Side-chain substitutions in a minibinder against a bacterial DUF4242 domain-containing protein

Target sequence: MPKYIIERDVPGVGSLSLREQKAGALKSLRAVKELGIQWQQSYICGNKTFCVYIADNKDIVRKHAERSGFPATKITEVKTMHDPTTAEMPINESTPDPPID

Starting minibinder, 89 residues: SRLRRLLRKLKNYLAEFMKQYMAMFLEQNIRDFIKQNPELREEIERRGLTPSQFVDKAMDVVIDNERKEQSFDEIMERVYEMMESYKAQ

Predicted complex (target, then binder):
């Protein structure tokens, strides 16, 4: 299934209390279960969130965001992820490109 | 009762907020309501609690009942029951 990053503008989100964060996470777990999407992680900034989901398509992710009361300002499909281990991935010899008709 | 009337006012205040933010910032809105409504603050203090203690206890009720997937109406009833356990002067 594809992976998506959702950006949302959430004024003041970086200042949530620990209790607010916990209650919100519990509500989010219920919401993703209902939609059949997989919550990977969320990055909480001062006034903005970046949330990562695995889902069947962009539309179900948009529906999830709208249910939260903060519609997504941008939804971006993730093609690949890099980290320091990417520098060490093995490279095999290239397979020749198929003929162009 | 006076407690039930006051907590109903809090519930109504929070219900409009809940529509908009899916319960995010709930603690901050409870604190703001208490600042704007000294009658509730007085009732909290009559029961031997500080406003901060009430907010912490109310949020603990929210967390416990959110884990049980209870509705907002059910959660507010639990807050009322929690407050009734503290005897008023």
């Amino acid at each position: 299934m594809p992976k998506y990053i959702i950006e949302r503008d959430v004024p003041g989100v970086g200042s949530l209390s620990l209790r607010e964060q916990k209650a919100g996470a519990l509500k989010s777990l219920r919401a993703v279960k209902e939609l059949g999407i997989q919550w990977q992680q969320s990055y909480i900034c001062g006034n903005k969130t970046f949330c990562v989901y695995i889902a069947d398509n962009k539309d179900i992710v948009r529906k999830h965001a709208e249910r939260s009361g903060f519609p997504a300002t941008k939804i971006t499909e993730v093609k690949t992820m890099h980290d320091p281990t990417t520098a060490e991935m093995p490279i095999n010899e290239s397979t020749p490109d198929p003929p162009i008709d | 009762s006076r407690l039930r009337r006051l907590l109903r006012k809090l519930k109504n205040y929070l219900a409009e907020f809940m529509k908009q933010y899916m319960a995010m910032f709930l603690e901050q809105n409870i604190r703001d309501f208490i600042k704007q409504n000294p009658e509730l603050r007085e009732e909290i203090e009559r029961r031997g609690l500080t406003p901060s203690q009430f907010v912490d206890k109310a949020m603990d009720v929210v967390i416990d009942n959110e884990r049980k997937e209870q509705s907002f109406d059910e959660i507010m009833e639990r807050v009322y029951e929690m407050m009734e356990s503290y005897k008023a002067q």

The site on the DUF4242 protein had two parts. A target helix presented charged R19, E20, K22, K27 and R30 around nonpolar A23 and L26, while nearby loops supplied hydrophobic V10, L16 and F70. Binder helix 4 lay along the target helix, the start of binder helix 2 met target E20, and the preceding binder loop covered the hydrophobic patch.

All structures and binding effects described here were computed, not measured. Each mutant was built from and compared with the baseline, the best design up to that point. Substitutions always refer to the binder.

1. With D60W+I63D, the binder's predicted engagement with the target was greatly impaired. In helix 4, D60 had formed a salt bridge with target R19, and I63 had rested against target R19, K22 and A23. The mutant could not be placed reliably. Losing the ion pair or forcing a charge into a nonpolar contact could each have been responsible.

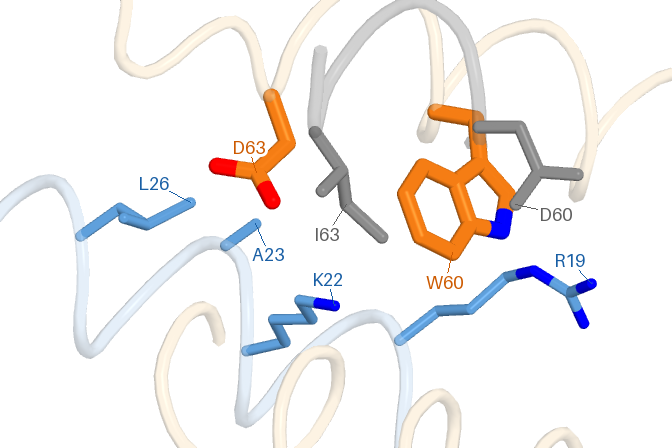
D60W+I63D laid onto the earlier design's pose, with old side chains gray, new ones orange, and target R19, K22, A23 and L26 blue. Each close-up shows one of several predicted models, with close polar atoms joined by dashes; the text follows the consensus of the predictions, so the two can differ.

2. Applied to the baseline, M22Q+I63E strongly disfavored modelled binding. Binder loop residue M22 had touched target S68, but no dependable complex emerged after the change. A carboxylate at position 63 was again a suspect: despite the basic target residues nearby, this spot probably required nonpolar packing.

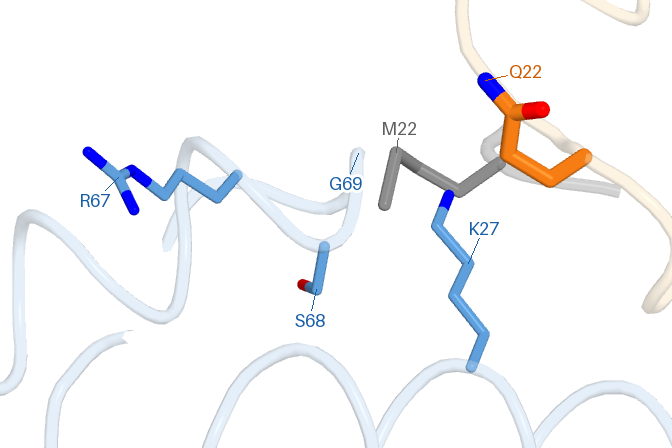
M22Q beside target K27, R67, S68 and G69.

3. The binder received M59N+E69L, and the predicted outcome was a steep decline. M59 had lain across target R19 and E20, and E69 against target R30. The mutant's binding mode was unresolved. Asparagine lacks methionine's nonpolar reach, and leucine cannot complement a positive charge, so either may have contributed.

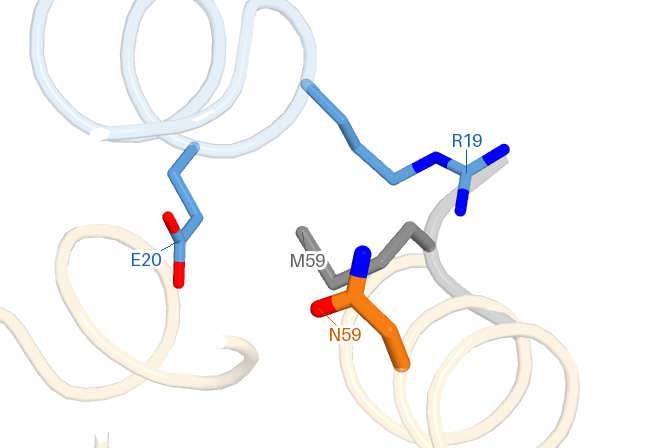
M59N beside target R19 and E20.

4. E27G was predicted to bind more tightly than the baseline. Near the start of helix 2, glycine gave up glutamate's hydrogen bond to target S17 and its packing against target E20, but kept the backbone hydrogen bond to E20. Removing one acid from beside another plausibly relieved repulsion. Elsewhere, binder Y21 gained target G69, while binder M22, L26 and E66 lost, respectively, a contact with target S68, a backbone hydrogen bond to E20 and a salt bridge to K27. E27G was carried forward.

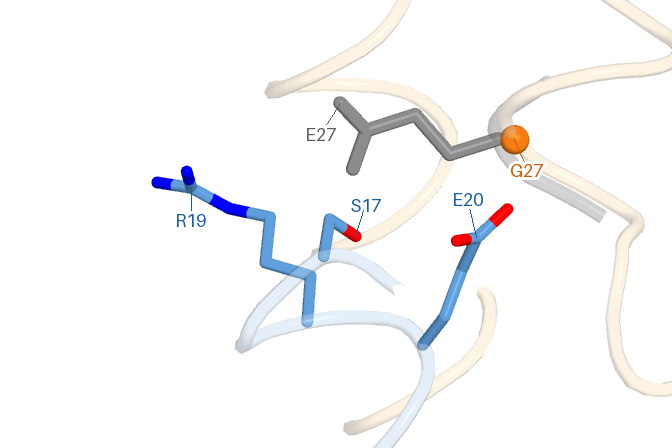
E27G beside target S17, R19 and E20.

5. Introducing M22Q+N65G raised computed binding. Neither position had held a persistent target contact in the baseline. Q22 now leaned on target F70, while G65 in helix 4 still had no steady partner. Binder E66 regained its salt bridge to target K27, and binder E69 added a backbone hydrogen bond to target R30. Credit could not be divided between the substitutions, and both entered the baseline.

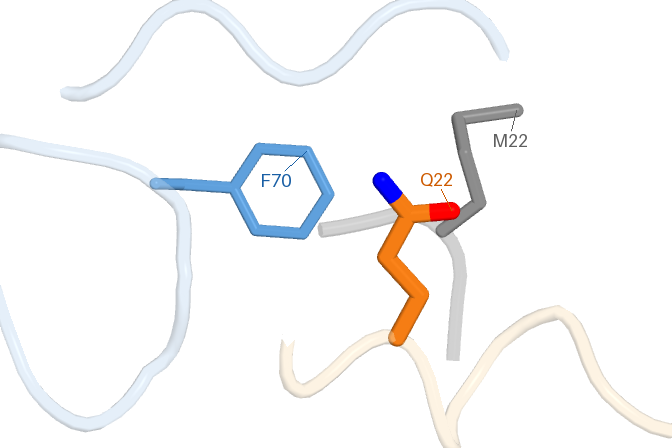
M22Q beside target F70.

6. When the binder took on F25N+L26P, its expected engagement was severely impaired. Binder F25 had covered target V10, G12, L16 and F70, whereas binder L26 had only grazed target E20. No trustworthy arrangement was found. Asparagine probably suited the hydrophobic patch poorly, and proline, lacking an amide hydrogen, may have disturbed the start of helix 2.

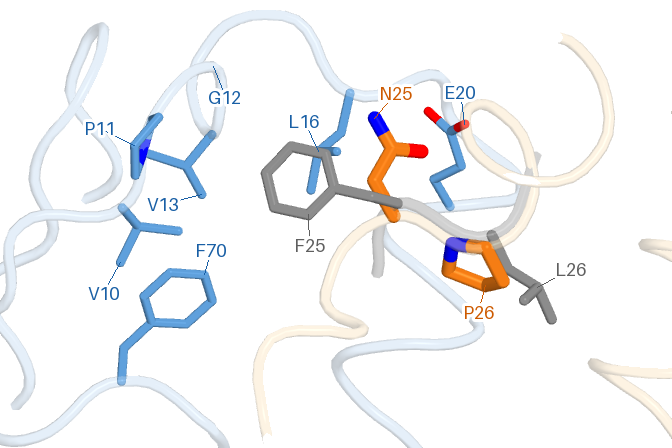
F25N+L26P with target residues including V10, L16, E20 and F70.

7. On its own, F25L strongly disfavored predicted binding. Leucine retained target L16 but no longer reached V10, G12 or F70. A new salt bridge from binder R31 to target E20 and a backbone hydrogen bond between binder Q70 and target R30 did not compensate. In this version of the loop, the smaller side chain apparently covered too little of the patch.

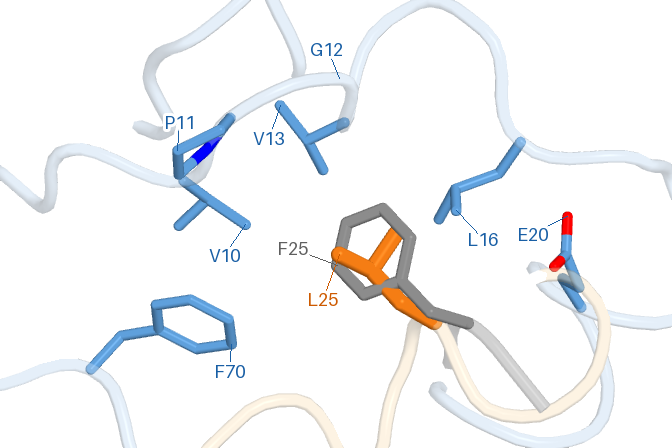
F25L near target V10, G12, L16 and F70.

8. The substitution Y21G brought essentially no change in computed binding. Tyrosine had rested on target S68, and glycine merely brushed target S68, G69 and F70. The ring therefore seemed to contribute little in this setting, and the baseline was kept.

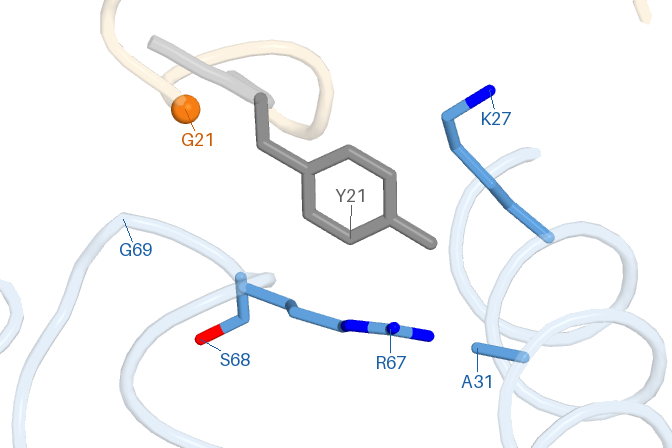
Y21G beside target K27, A31, R67, S68 and G69.

9. D56L+R67M was predicted to bind far more loosely than the baseline. In helix 4, D56 had held target R19 through a salt bridge, a backbone hydrogen bond and packing. Binder R67 had touched target L26 while lying near the like charge of target K22. The mutant had no reliable placement, so any relief of that repulsion was apparently outweighed, perhaps by removal of the acid.

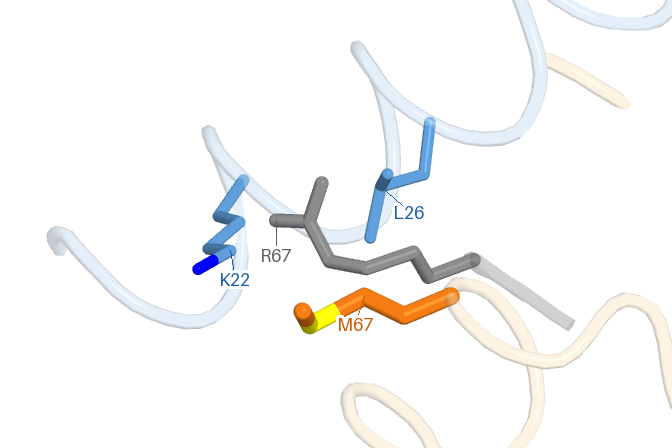
R67M beside target K22 and L26.

10. Introducing F25L+D56N sharply lowered modelled binding. The pair altered both the loop's hydrophobic contact and the charge facing target R19, and left the complex ill defined. Because F25L alone had already been very damaging in this baseline, the cost of neutralizing binder D56 could not be established.

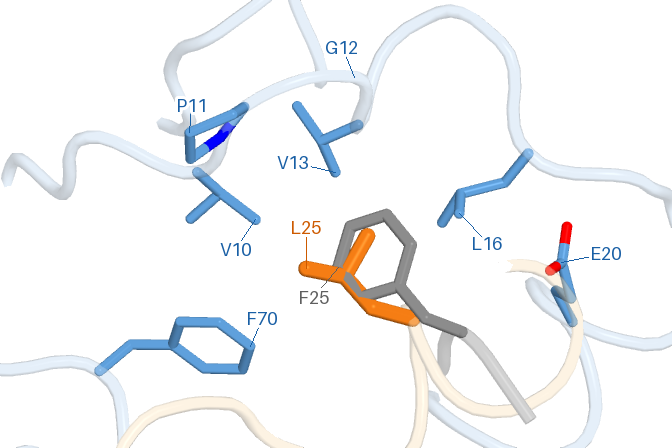
F25L with target residues including V10, V13, L16 and F70.

11. With E66F, predicted engagement was impaired. Binder E66 had touched target L26 and formed salt bridges to target K27 and R30. Phenylalanine lay against target A23, L26 and K27 but could form neither bridge. Binder M24 gained target G24, and binder E69 lost its backbone hydrogen bond to target R30. Charge pairing appeared to be worth more here than added nonpolar surface.

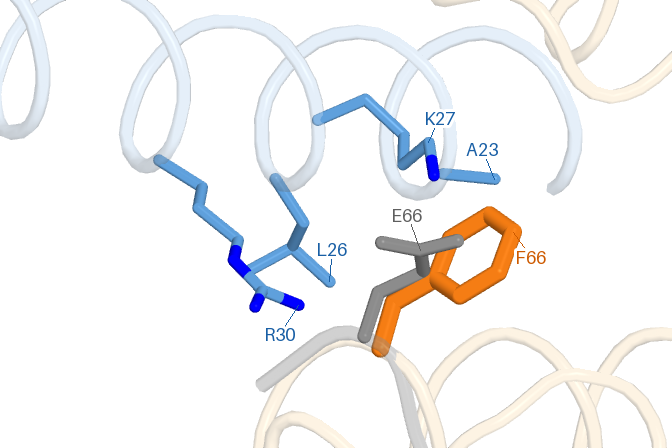
E66F beside target A23, L26, K27 and R30.

12. Applied to the baseline, Y21G+I63L heavily disfavored computed binding. No convincing complex remained in which to trace the former contacts with target S68, R19, K22 and A23. Since Y21G alone had been about neutral, I63L was the likelier cause. Leucine matches isoleucine in size but branches farther from the backbone, which suggested that shape mattered as well as hydrophobicity.

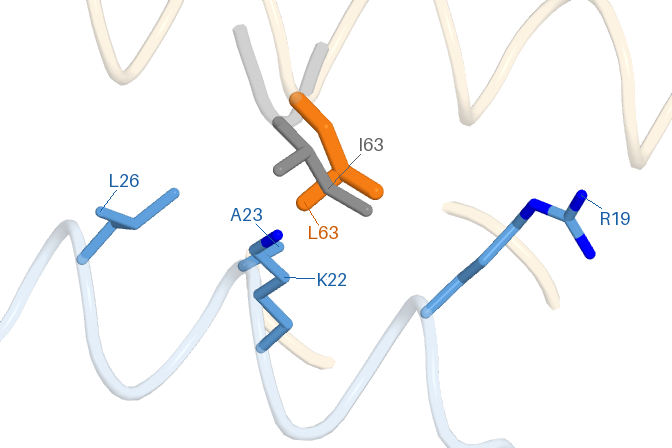
I63L beside target R19, K22, A23 and L26.

13. The binder received Y21F+I63V, and predicted binding declined. Position 21 moved from target S68 to F70, while V63 kept target R19 and K22 but lost A23. Binder D60 gained packing against target R19, and binder E69 lost its backbone hydrogen bond to target R30. Valine branches like isoleucine but is one carbon smaller, which might explain a milder loss than with leucine, although Y21F confounded the comparison.

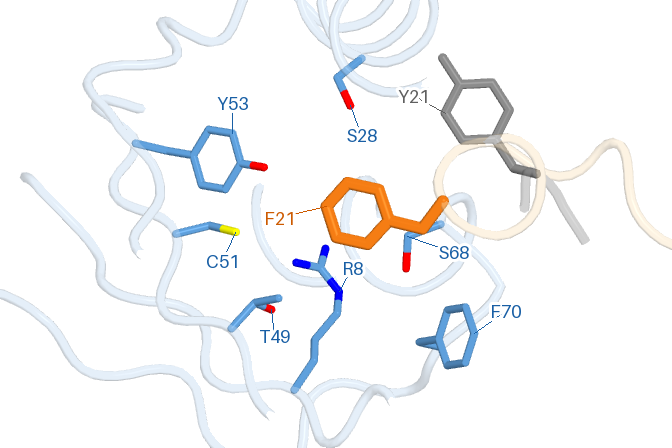
Y21F, with the old binder laid onto the new pose, among target residues including Y53, S68 and F70.

14. M24V+R67M was expected to bind much more loosely than the baseline. V24 still touched target L16, and M67 still touched target L26 without placing a like charge near target K22, so the contacts did not explain the loss. Both mutants containing R67M had fared badly, but neither isolated it.

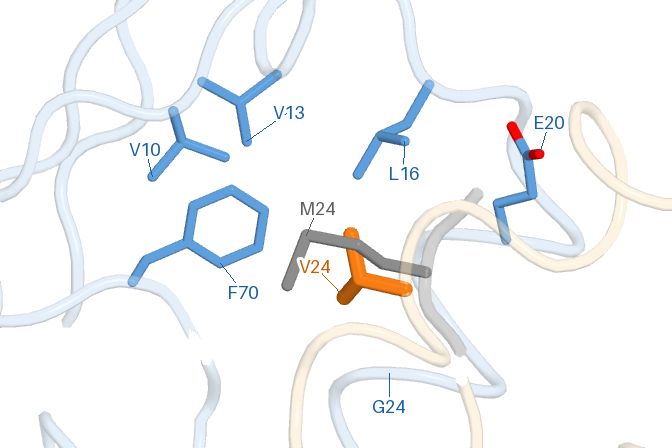
M24V near target V10, L16, G24 and F70.

15. Introducing M24L raised predicted binding. This loop position exchanged its contact with target L16 for one with target F70, and the backbone hydrogen bond to target R30 passed from binder E69 to binder E66. Leucine, less flexible than methionine and longer than valine, may have fitted the hydrophobic patch better. M24L joined the baseline.

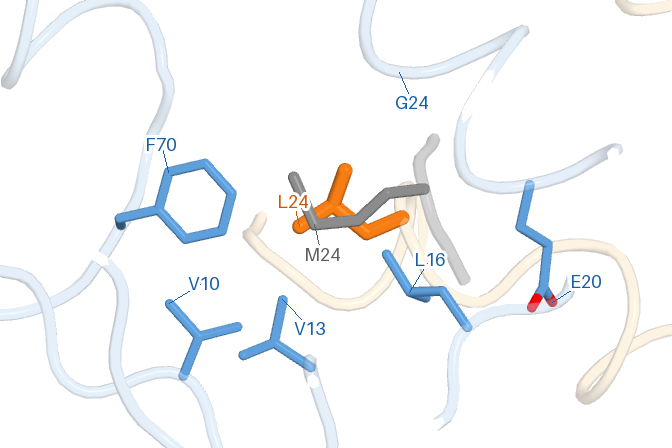
M24L near target V10, L16, G24 and F70.

16. When the binder took on F17K+F25L, its modelled engagement was enhanced. Position 17, in helix 1, had no lasting target contact before or after. L25 kept only target V10, where F25 had also reached G12, V13 and L16. However, binder Y21 and A23 settled against target G69, with A23 forming a hydrogen bond between the two backbones, while binder E66 lost its backbone bond to target R30. Given the earlier penalty for F25L, neighboring L24 or the new K17 may have let the loop sit differently. Both substitutions were kept.

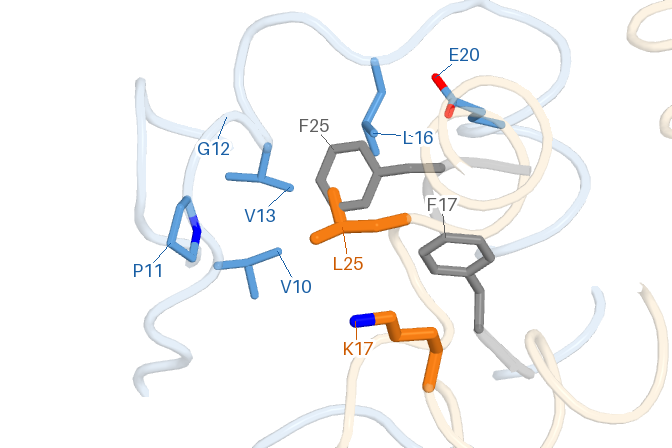
F17K+F25L with target residues including V10, G12, V13 and L16.

The best design overall was mutant 16, which carried F17K+M22Q+M24L+F25L+E27G+N65G and was predicted to bind far better than the start.

Final sequence: SRLRRLLRKLKNYLAEKMKQYQALLLGQNIRDFIKQNPELREEIERRGLTPSQFVDKAMDVVIDGERKEQSFDEIMERVYEMMESYKAQ

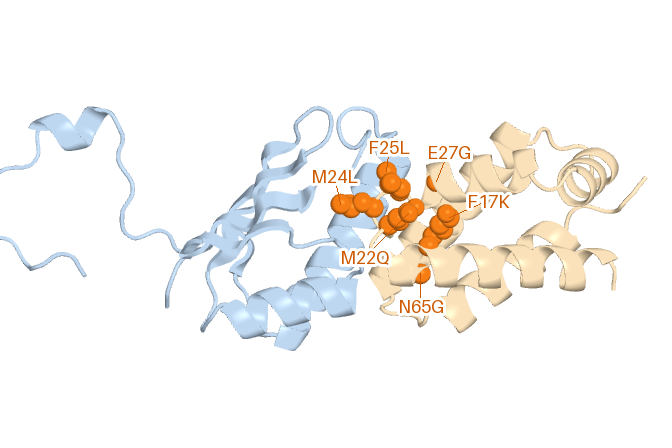
The final complex, with the target pale blue, the binder pale orange, and side chains that differ from the start as orange spheres.

Along the target helix, the predictions favored acids flanking a nonpolar center. Binder D56 and D60 paired with target R19, binder E66 with target K27 and R30, and binder E69 with target K33, while binder M59, I63 and R67 supplied packing. Replacing binder E66 with phenylalanine was unfavorable, as was every mutant that changed I63, whether to an acid or another branched side chain. Support for the other positions was less direct, each having been changed only once or twice and always in pairs.

At the start of helix 2, the predictions favored glycine over glutamate at position 27, leaving target E20 to backbone hydrogen bonds from binder G27 and Q28 and a salt bridge from R31. In the binder loop, they favored hydrophobic residues at 24 and 25 facing the patch around target V10 and F70, with binder A23 bonded to the backbone of target G69. Leucine was preferred at 24, but at 25 it was favorable only alongside L24 and K17, so shrinking that side chain without regard to the rest of the binder was a change to avoid.